User: The target is a HAD family hydrolase from Synergistaceae: MIKLFAMDVDGTLTDGGIYMDGSGNELKRFDVQDGQGIALLLRSGVKVVFISGRYSAPTQQRGDNLKISRCINGTDDKLRDLRSLTAEWGITAAETAYAGDDTPDIECIKWSGVGFAVANAHPSVIACADYVTDRCGGRGAVRECADRIIRLNSGEDR

The starting nanobody, numbered sequentially along the chain, is: QVQLVESGGGLVRTGGSLRLSCAASGSTSGIDAMKWYRQAPGLQREWIATIFVTGKVMYASSVEGRFTGSRENEETVYLYLNNLEPEDTAVYYCEVRFAGSTDDYWGQGTQVTVSS

This is the structural model for those sequences.
């Protein structure tokens, strides 16, 4: 039973694009289908967490808007923080799912009971995943992950 | 220390079937999943299926409906390859994983060749 779904933000929840104007402003684009997937997981009792190596105000805003369980916004060690959070909540590695797209995500993907790579992830991330999505980051990949977690938790084969 | 042996590869005609097996031995306590990948010459290794200790299976869309994964026990899984096509020609690899570990444990692979 998966009790926690943690995910990278840039390149996983987004397409990796960061819009900067040279004046300190930053914009990100999020997919509404991913938002619905997160809402379905939260409704089913699965905790949802963003883990980003880079502080970003849009990331915090998206997490607040979706009412996710925790936003770790600017970590220098994703696995350390993921393990600390799971210990805090009494959730095991086997009960954890993680989605990522780039090399800083590899250890979280390997450590977690279900590791997801998005379709456009770096080849080394794809090589270590338990499931590689058909959809790209920021384009429904997280929704695809959410649907698969719901299937796993419901006792369906798929 | 864990050891993996894939077997069951071979040469088959288009439309044929094969059964691949992967057996883990040694320090096998705590296996969480066994995964199948394939690699064709000049291409990246492609994830095919993950067979969890619970018996549940996830499939890549490229093989869903044609390939079936199953678990015989905690150390042995199968991958049934049906309706094989020339593009399924690849070395098929098994990987075992332990929940809460970041270590990789891979087999040597087994060759599948599909002729027209």

Reply: All structures and binding outcomes here are computed predictions, not measurements.

User: Is G100->D, in the binder's CDR3, a neutral change for binding?

Reply: No, it is predicted to be highly detrimental. G100 makes a backbone-to-backbone hydrogen bond with target W111, and with aspartate the complex has no reliable pose. The loop may need glycine's flexibility or small size to make that bond.

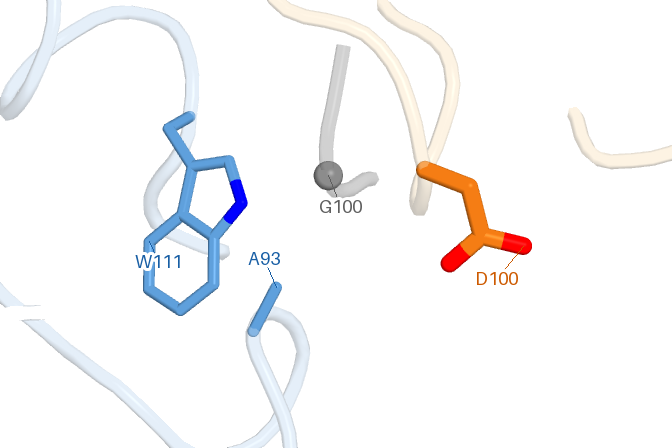
G100->D is overlaid on the parent's pose near target A93 and W111, with the old side chain gray, the new one orange and target residues blue. Only one of the repeated predictions is pictured each time, with dashes for its possible hydrogen bonds; only those that persist from model to model count as bonds in the text.

User: What happens to binding when CDR2 carries V57->I?

Reply: It is predicted to improve, so this becomes the parent sequence. V57 only grazes target D157 and R158, and isoleucine has no lasting target contact. Binder A99 newly rests against target A93, so the benefit may be indirect.

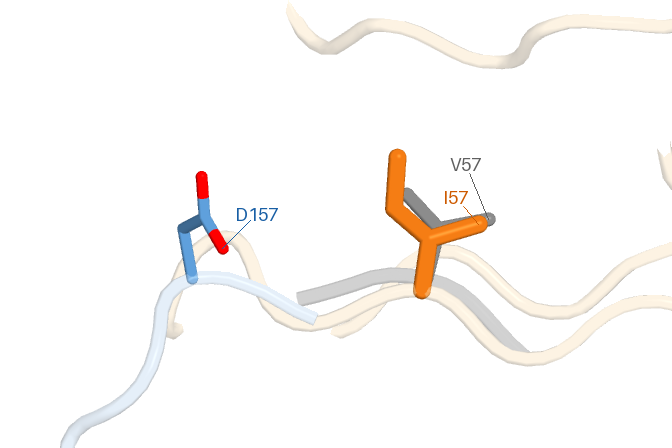
V57->I is shown with target D157.

User: Should G100->W be avoided?

Reply: Yes, predicted binding drops sharply. Where glycine bonds to the backbone of target W111, tryptophan leaves no credible pose. A large aromatic ring seems no more welcome than an acid.

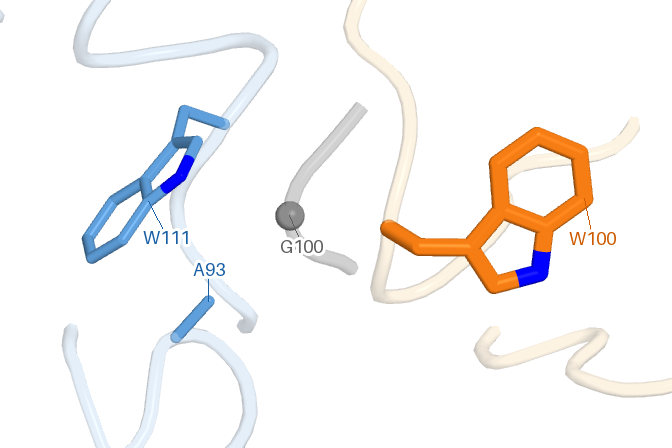
G100->W is overlaid on the parent's pose near target A93 and W111.

User: Does F52->A, in CDR2, strengthen the binder's hold?

Reply: No, modelled binding gets much weaker. The F52 ring lies against target V114, and the alanine variant finds no dependable pose. A methyl group is probably too small to cover this hydrophobic spot.

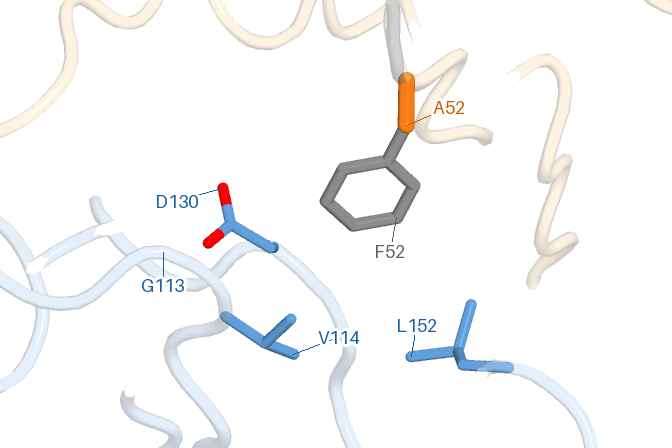
F52->A is overlaid on the parent's pose near target G113, V114, D130 and L152.

User: Is the G100->T variant expected to bind less well than the parent sequence?

Reply: Yes, far weaker binding is predicted. Again, no convincing pose replaces the one that bonds G100 to target W111. Acidic, aromatic and small polar side chains all fare badly, suggesting that this position needs glycine itself.

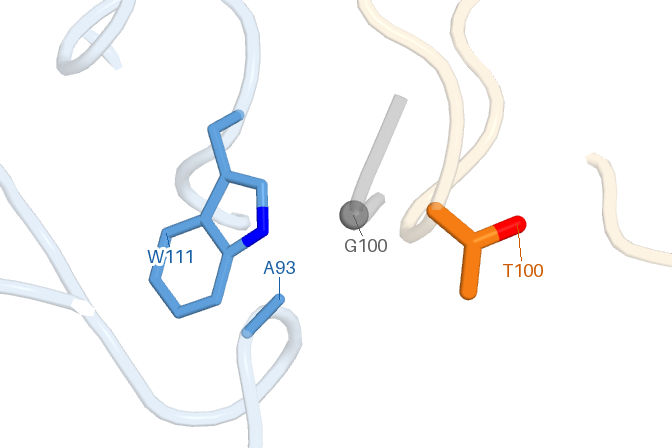
G100->T is overlaid on the parent's pose near target A93 and W111.

User: Would the CDR2 variant Y59->N outcompete the parent sequence?

Reply: No, it is predicted to lose by a wide margin. Y59 only brushes target Y131, and asparagine brushes target Y131 and R148, which explains little. Elsewhere, binder M58 gains packing on target L152, but binder M58 and R97 stop packing on target D130, and binder A99 leaves target A93. The tyrosine may help position the binding surface.

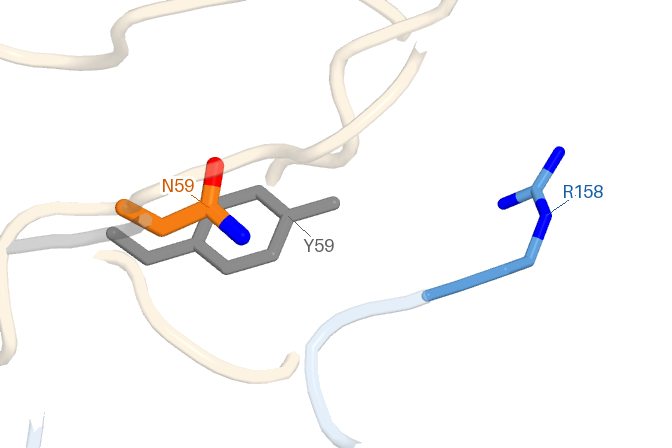
Y59->N is shown with target R158.

User: Is R97->N, in CDR3, a neutral replacement?

Reply: No, it is predicted to be very harmful in this parent sequence. R97 hydrogen-bonds to the backbone of target S112 and G113 and forms a salt bridge with target D130. With the shorter, uncharged asparagine there is no reliable pose, perhaps because the binder depends on those links at this stage.

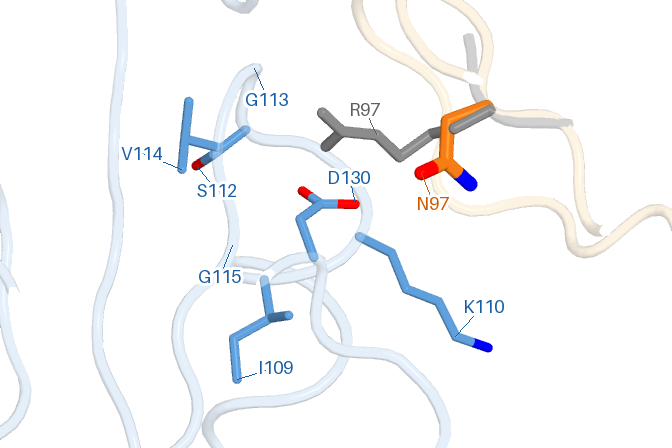
R97->N is overlaid on the parent's pose near target K110, S112, G113 and D130.

User: What happens to binding with F52->L?

Reply: It is expected to stay level, and the parent sequence stands. Leucine gives up the ring's packing on target V114 for glancing contact with target G113 and L152. Binder M58 gains contact with target R148, while binder K56 loses target G155. Leucine may keep enough hydrophobic bulk, unlike alanine.

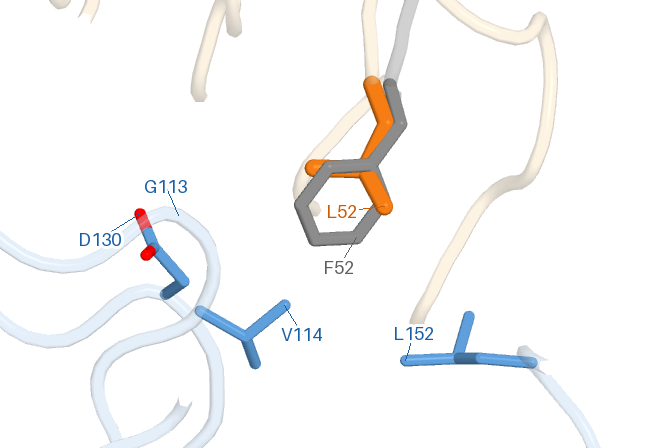
F52->L is shown with target G113, V114, D130 and L152.

User: Should K56->S, in CDR2, be avoided?

Reply: No, it boosts predicted binding and is carried forward. K56 lies against target L152 and G155, whereas serine only skims target L152, D157 and R158. Binder M58 shifts its packing from target D130 to L152. A smaller side chain may let CDR2 settle better, though the contacts leave the cause unclear.

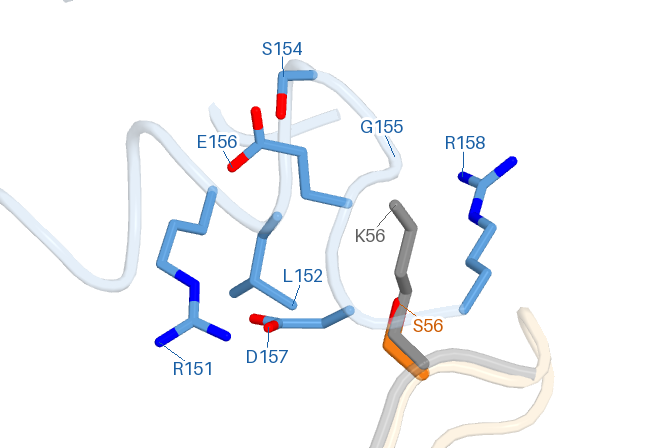
K56->S is shown with target L152, G155, D157 and R158.

User: Does T50->K, also in CDR2, strengthen predicted binding?

Reply: No, computed binding is much weaker. T50 packs on target D130 and hydrogen-bonds to its backbone. Lysine trades that bond for one to the backbone of target G113 and a salt bridge with target D130. Despite further new contacts, including a salt bridge from binder E64 to target R148, binder K35 loses its hydrogen bonds to the backbone of target C128 and A129, and binder Y37 loses its bond to target A127. The long side chain appears to disrupt a more valuable network than it creates.

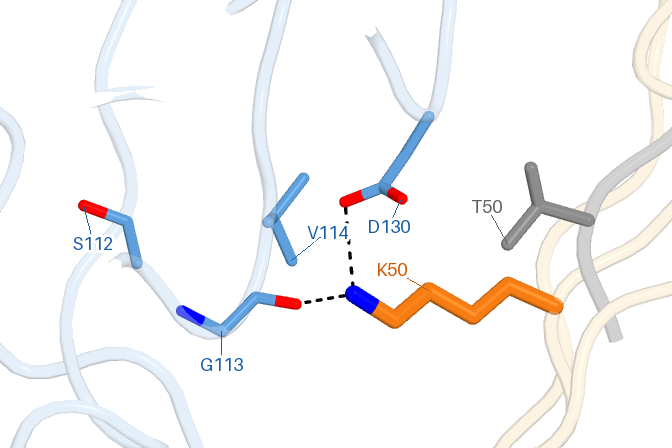
T50->K is shown with target S112, G113, V114 and D130.

User: Is the F52->I variant expected to bind less well than the parent sequence?

Reply: Yes, weaker binding is predicted. Phenylalanine's packing on target V114 gives way to light contact with target V114 and L152. Binder M58 gains target D130 and R148, but binder A99 loses target A93 and A94, and binder G100 loses its bond to target W111. Isoleucine's branch near the backbone may fit less well than leucine, although the two are tested in different parent sequences.

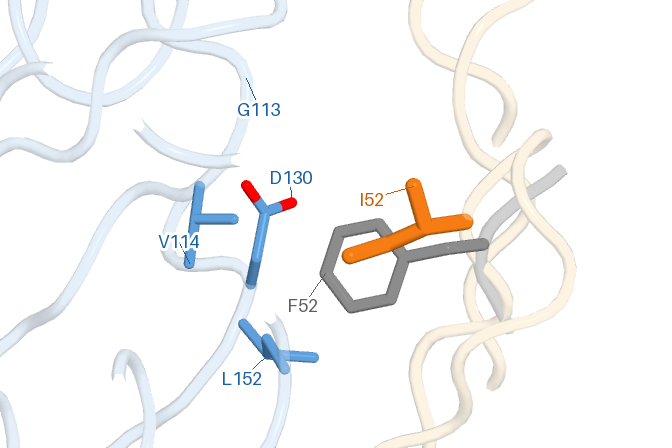
F52->I is shown with target G113, V114, D130 and L152.

User: Would the CDR1 variant D32->N outcompete the parent sequence?

Reply: Yes, the prediction is that it would, making it the new parent sequence. D32 hardly reaches target A94 and G113, while asparagine hydrogen-bonds to the backbone of target G113. Binder F52 also gains packing on target D130. The amide can donate a hydrogen to a backbone carbonyl, which charged aspartate cannot, and that likely explains the gain.

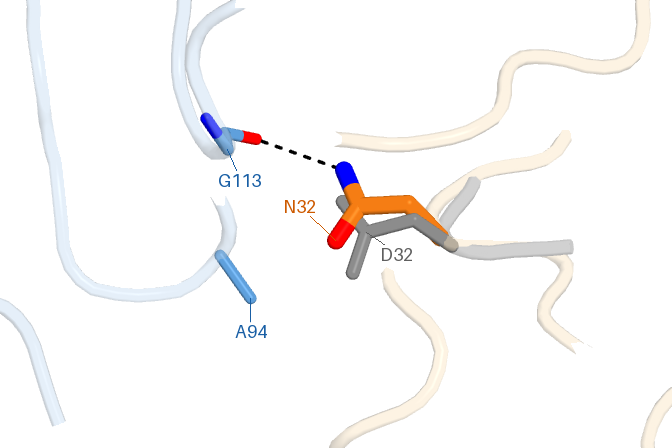
D32->N is shown with target A94 and G113.

User: Is R97->N neutral in this parent sequence?

Reply: Yes, this time it is predicted to be neutral, and it is not kept. Arginine here bonds to the backbone of target K110, S112 and G113 and pairs with target D130; asparagine retains only the K110 bond. Binder N32 may now make arginine's hold on target G113 dispensable, but K56->S has also come in since the earlier round, so neither can take sole credit.

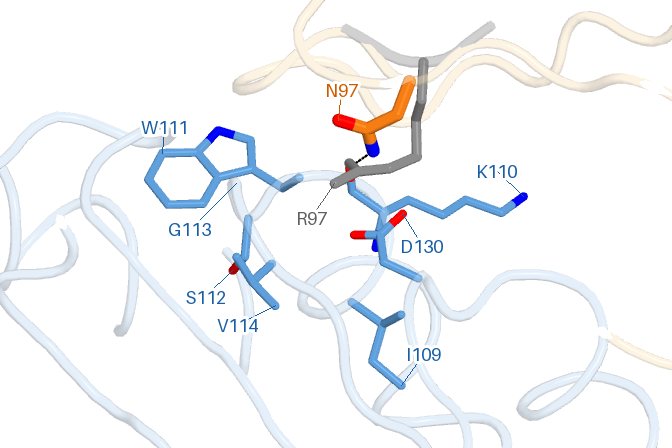
R97->N is shown with target K110, S112, G113 and D130.

User: What happens to binding when CDR3 carries T102->I?

Reply: Modelled binding stays about the same, so threonine remains. Both residues lean on target E107 and K110, and isoleucine also reaches target W111. The extra hydrophobic contact seems to count for little beside these charged residues.

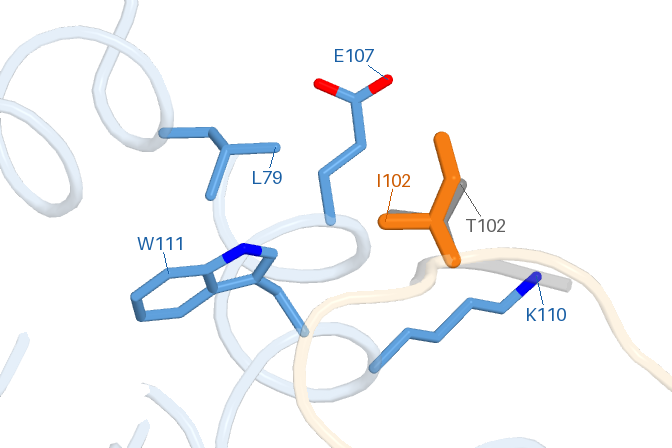
T102->I is shown with target L79, E107, K110 and W111.

User: Should R97->H be avoided?

Reply: No, it improves predicted binding and joins the parent sequence. Histidine keeps arginine's hydrogen bonds to the backbone of target K110 and S112. It exchanges the bond to target G113 and the salt bridge with target D130 for packing on both and a hydrogen bond to D130. The compact polar ring apparently fits well enough to make a salt bridge unnecessary.

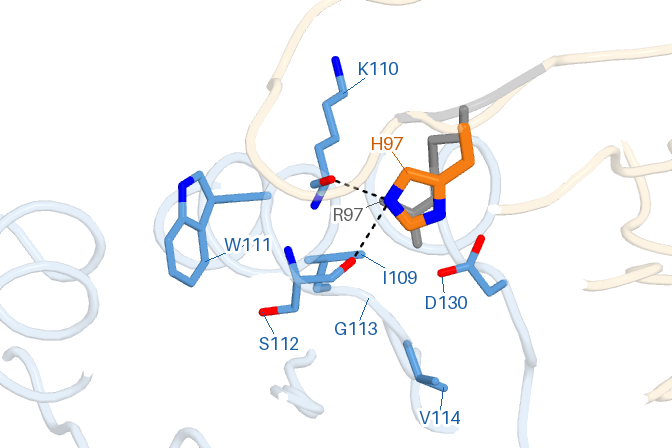
R97->H is shown with target K110, S112, G113 and D130.

User: Does N32->L strengthen the binder's hold?

Reply: No, predicted binding is far weaker. N32 hydrogen-bonds to the backbone of target G113, which leucine's side chain cannot do, and the variant has no trustworthy pose. A nonpolar group probably leaves that backbone without a partner.

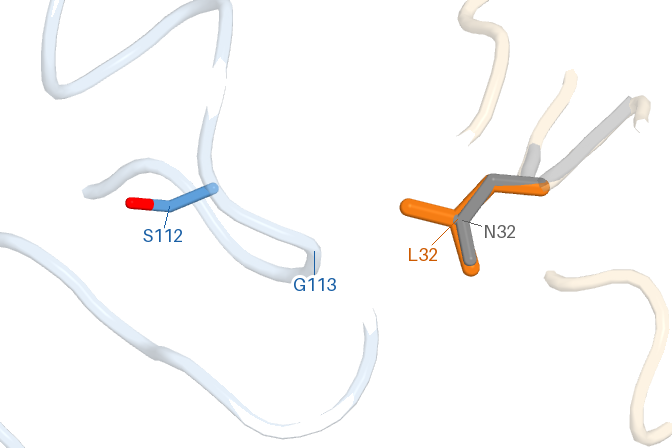
N32->L is overlaid on the parent's pose near target S112 and G113.

User: Which design comes out best overall?

Reply: The one combining D32->N, K56->S, V57->I and R97->H, which is predicted to bind far better than the start, with a confidently modelled interface: QVQLVESGGGLVRTGGSLRLSCAASGSTSGINAMKWYRQAPGLQREWIATIFVTGSIMYASSVEGRFTGSRENEETVYLYLNNLEPEDTAVYYCEVHFAGSTDDYWGQGTQVTVSS

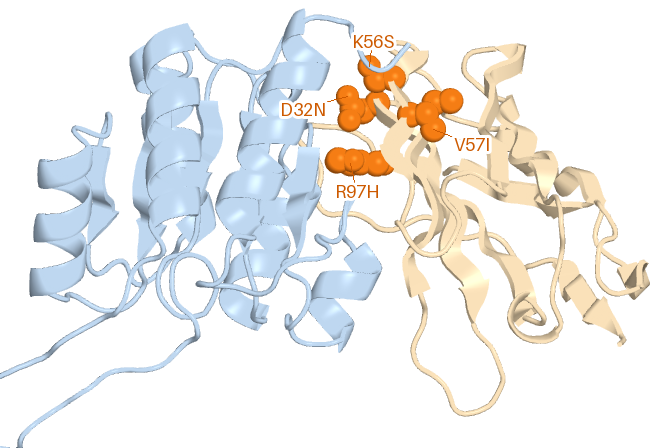
The final complex shows the target in pale blue and the binder in pale orange, with side chains that differ from the start as orange spheres.

User: What does this target want from a binder?

Reply: The predictions favor hydrogen bonds to its exposed backbone in two stretches. Along target A127 to D130, these come from binder K35, Y37, W47 and T50, with K35 also forming a salt bridge to D130. Along target K110 to G113, they come from an amide at binder position 32, histidine at 97 and the backbone of G100.

Around that core, they favor phenylalanine or leucine at binder position 52, near target V114, along with serine at 56, isoleucine at 57 and tyrosine at 59. Position 102 accepts threonine or isoleucine. They argue against replacing G100, lengthening T50 to lysine, putting alanine or isoleucine at 52, shrinking Y59 to asparagine, or placing leucine at 32. Asparagine at 97 is tolerated only in the later parent sequence, so a replacement has to be judged together with the rest of the binder.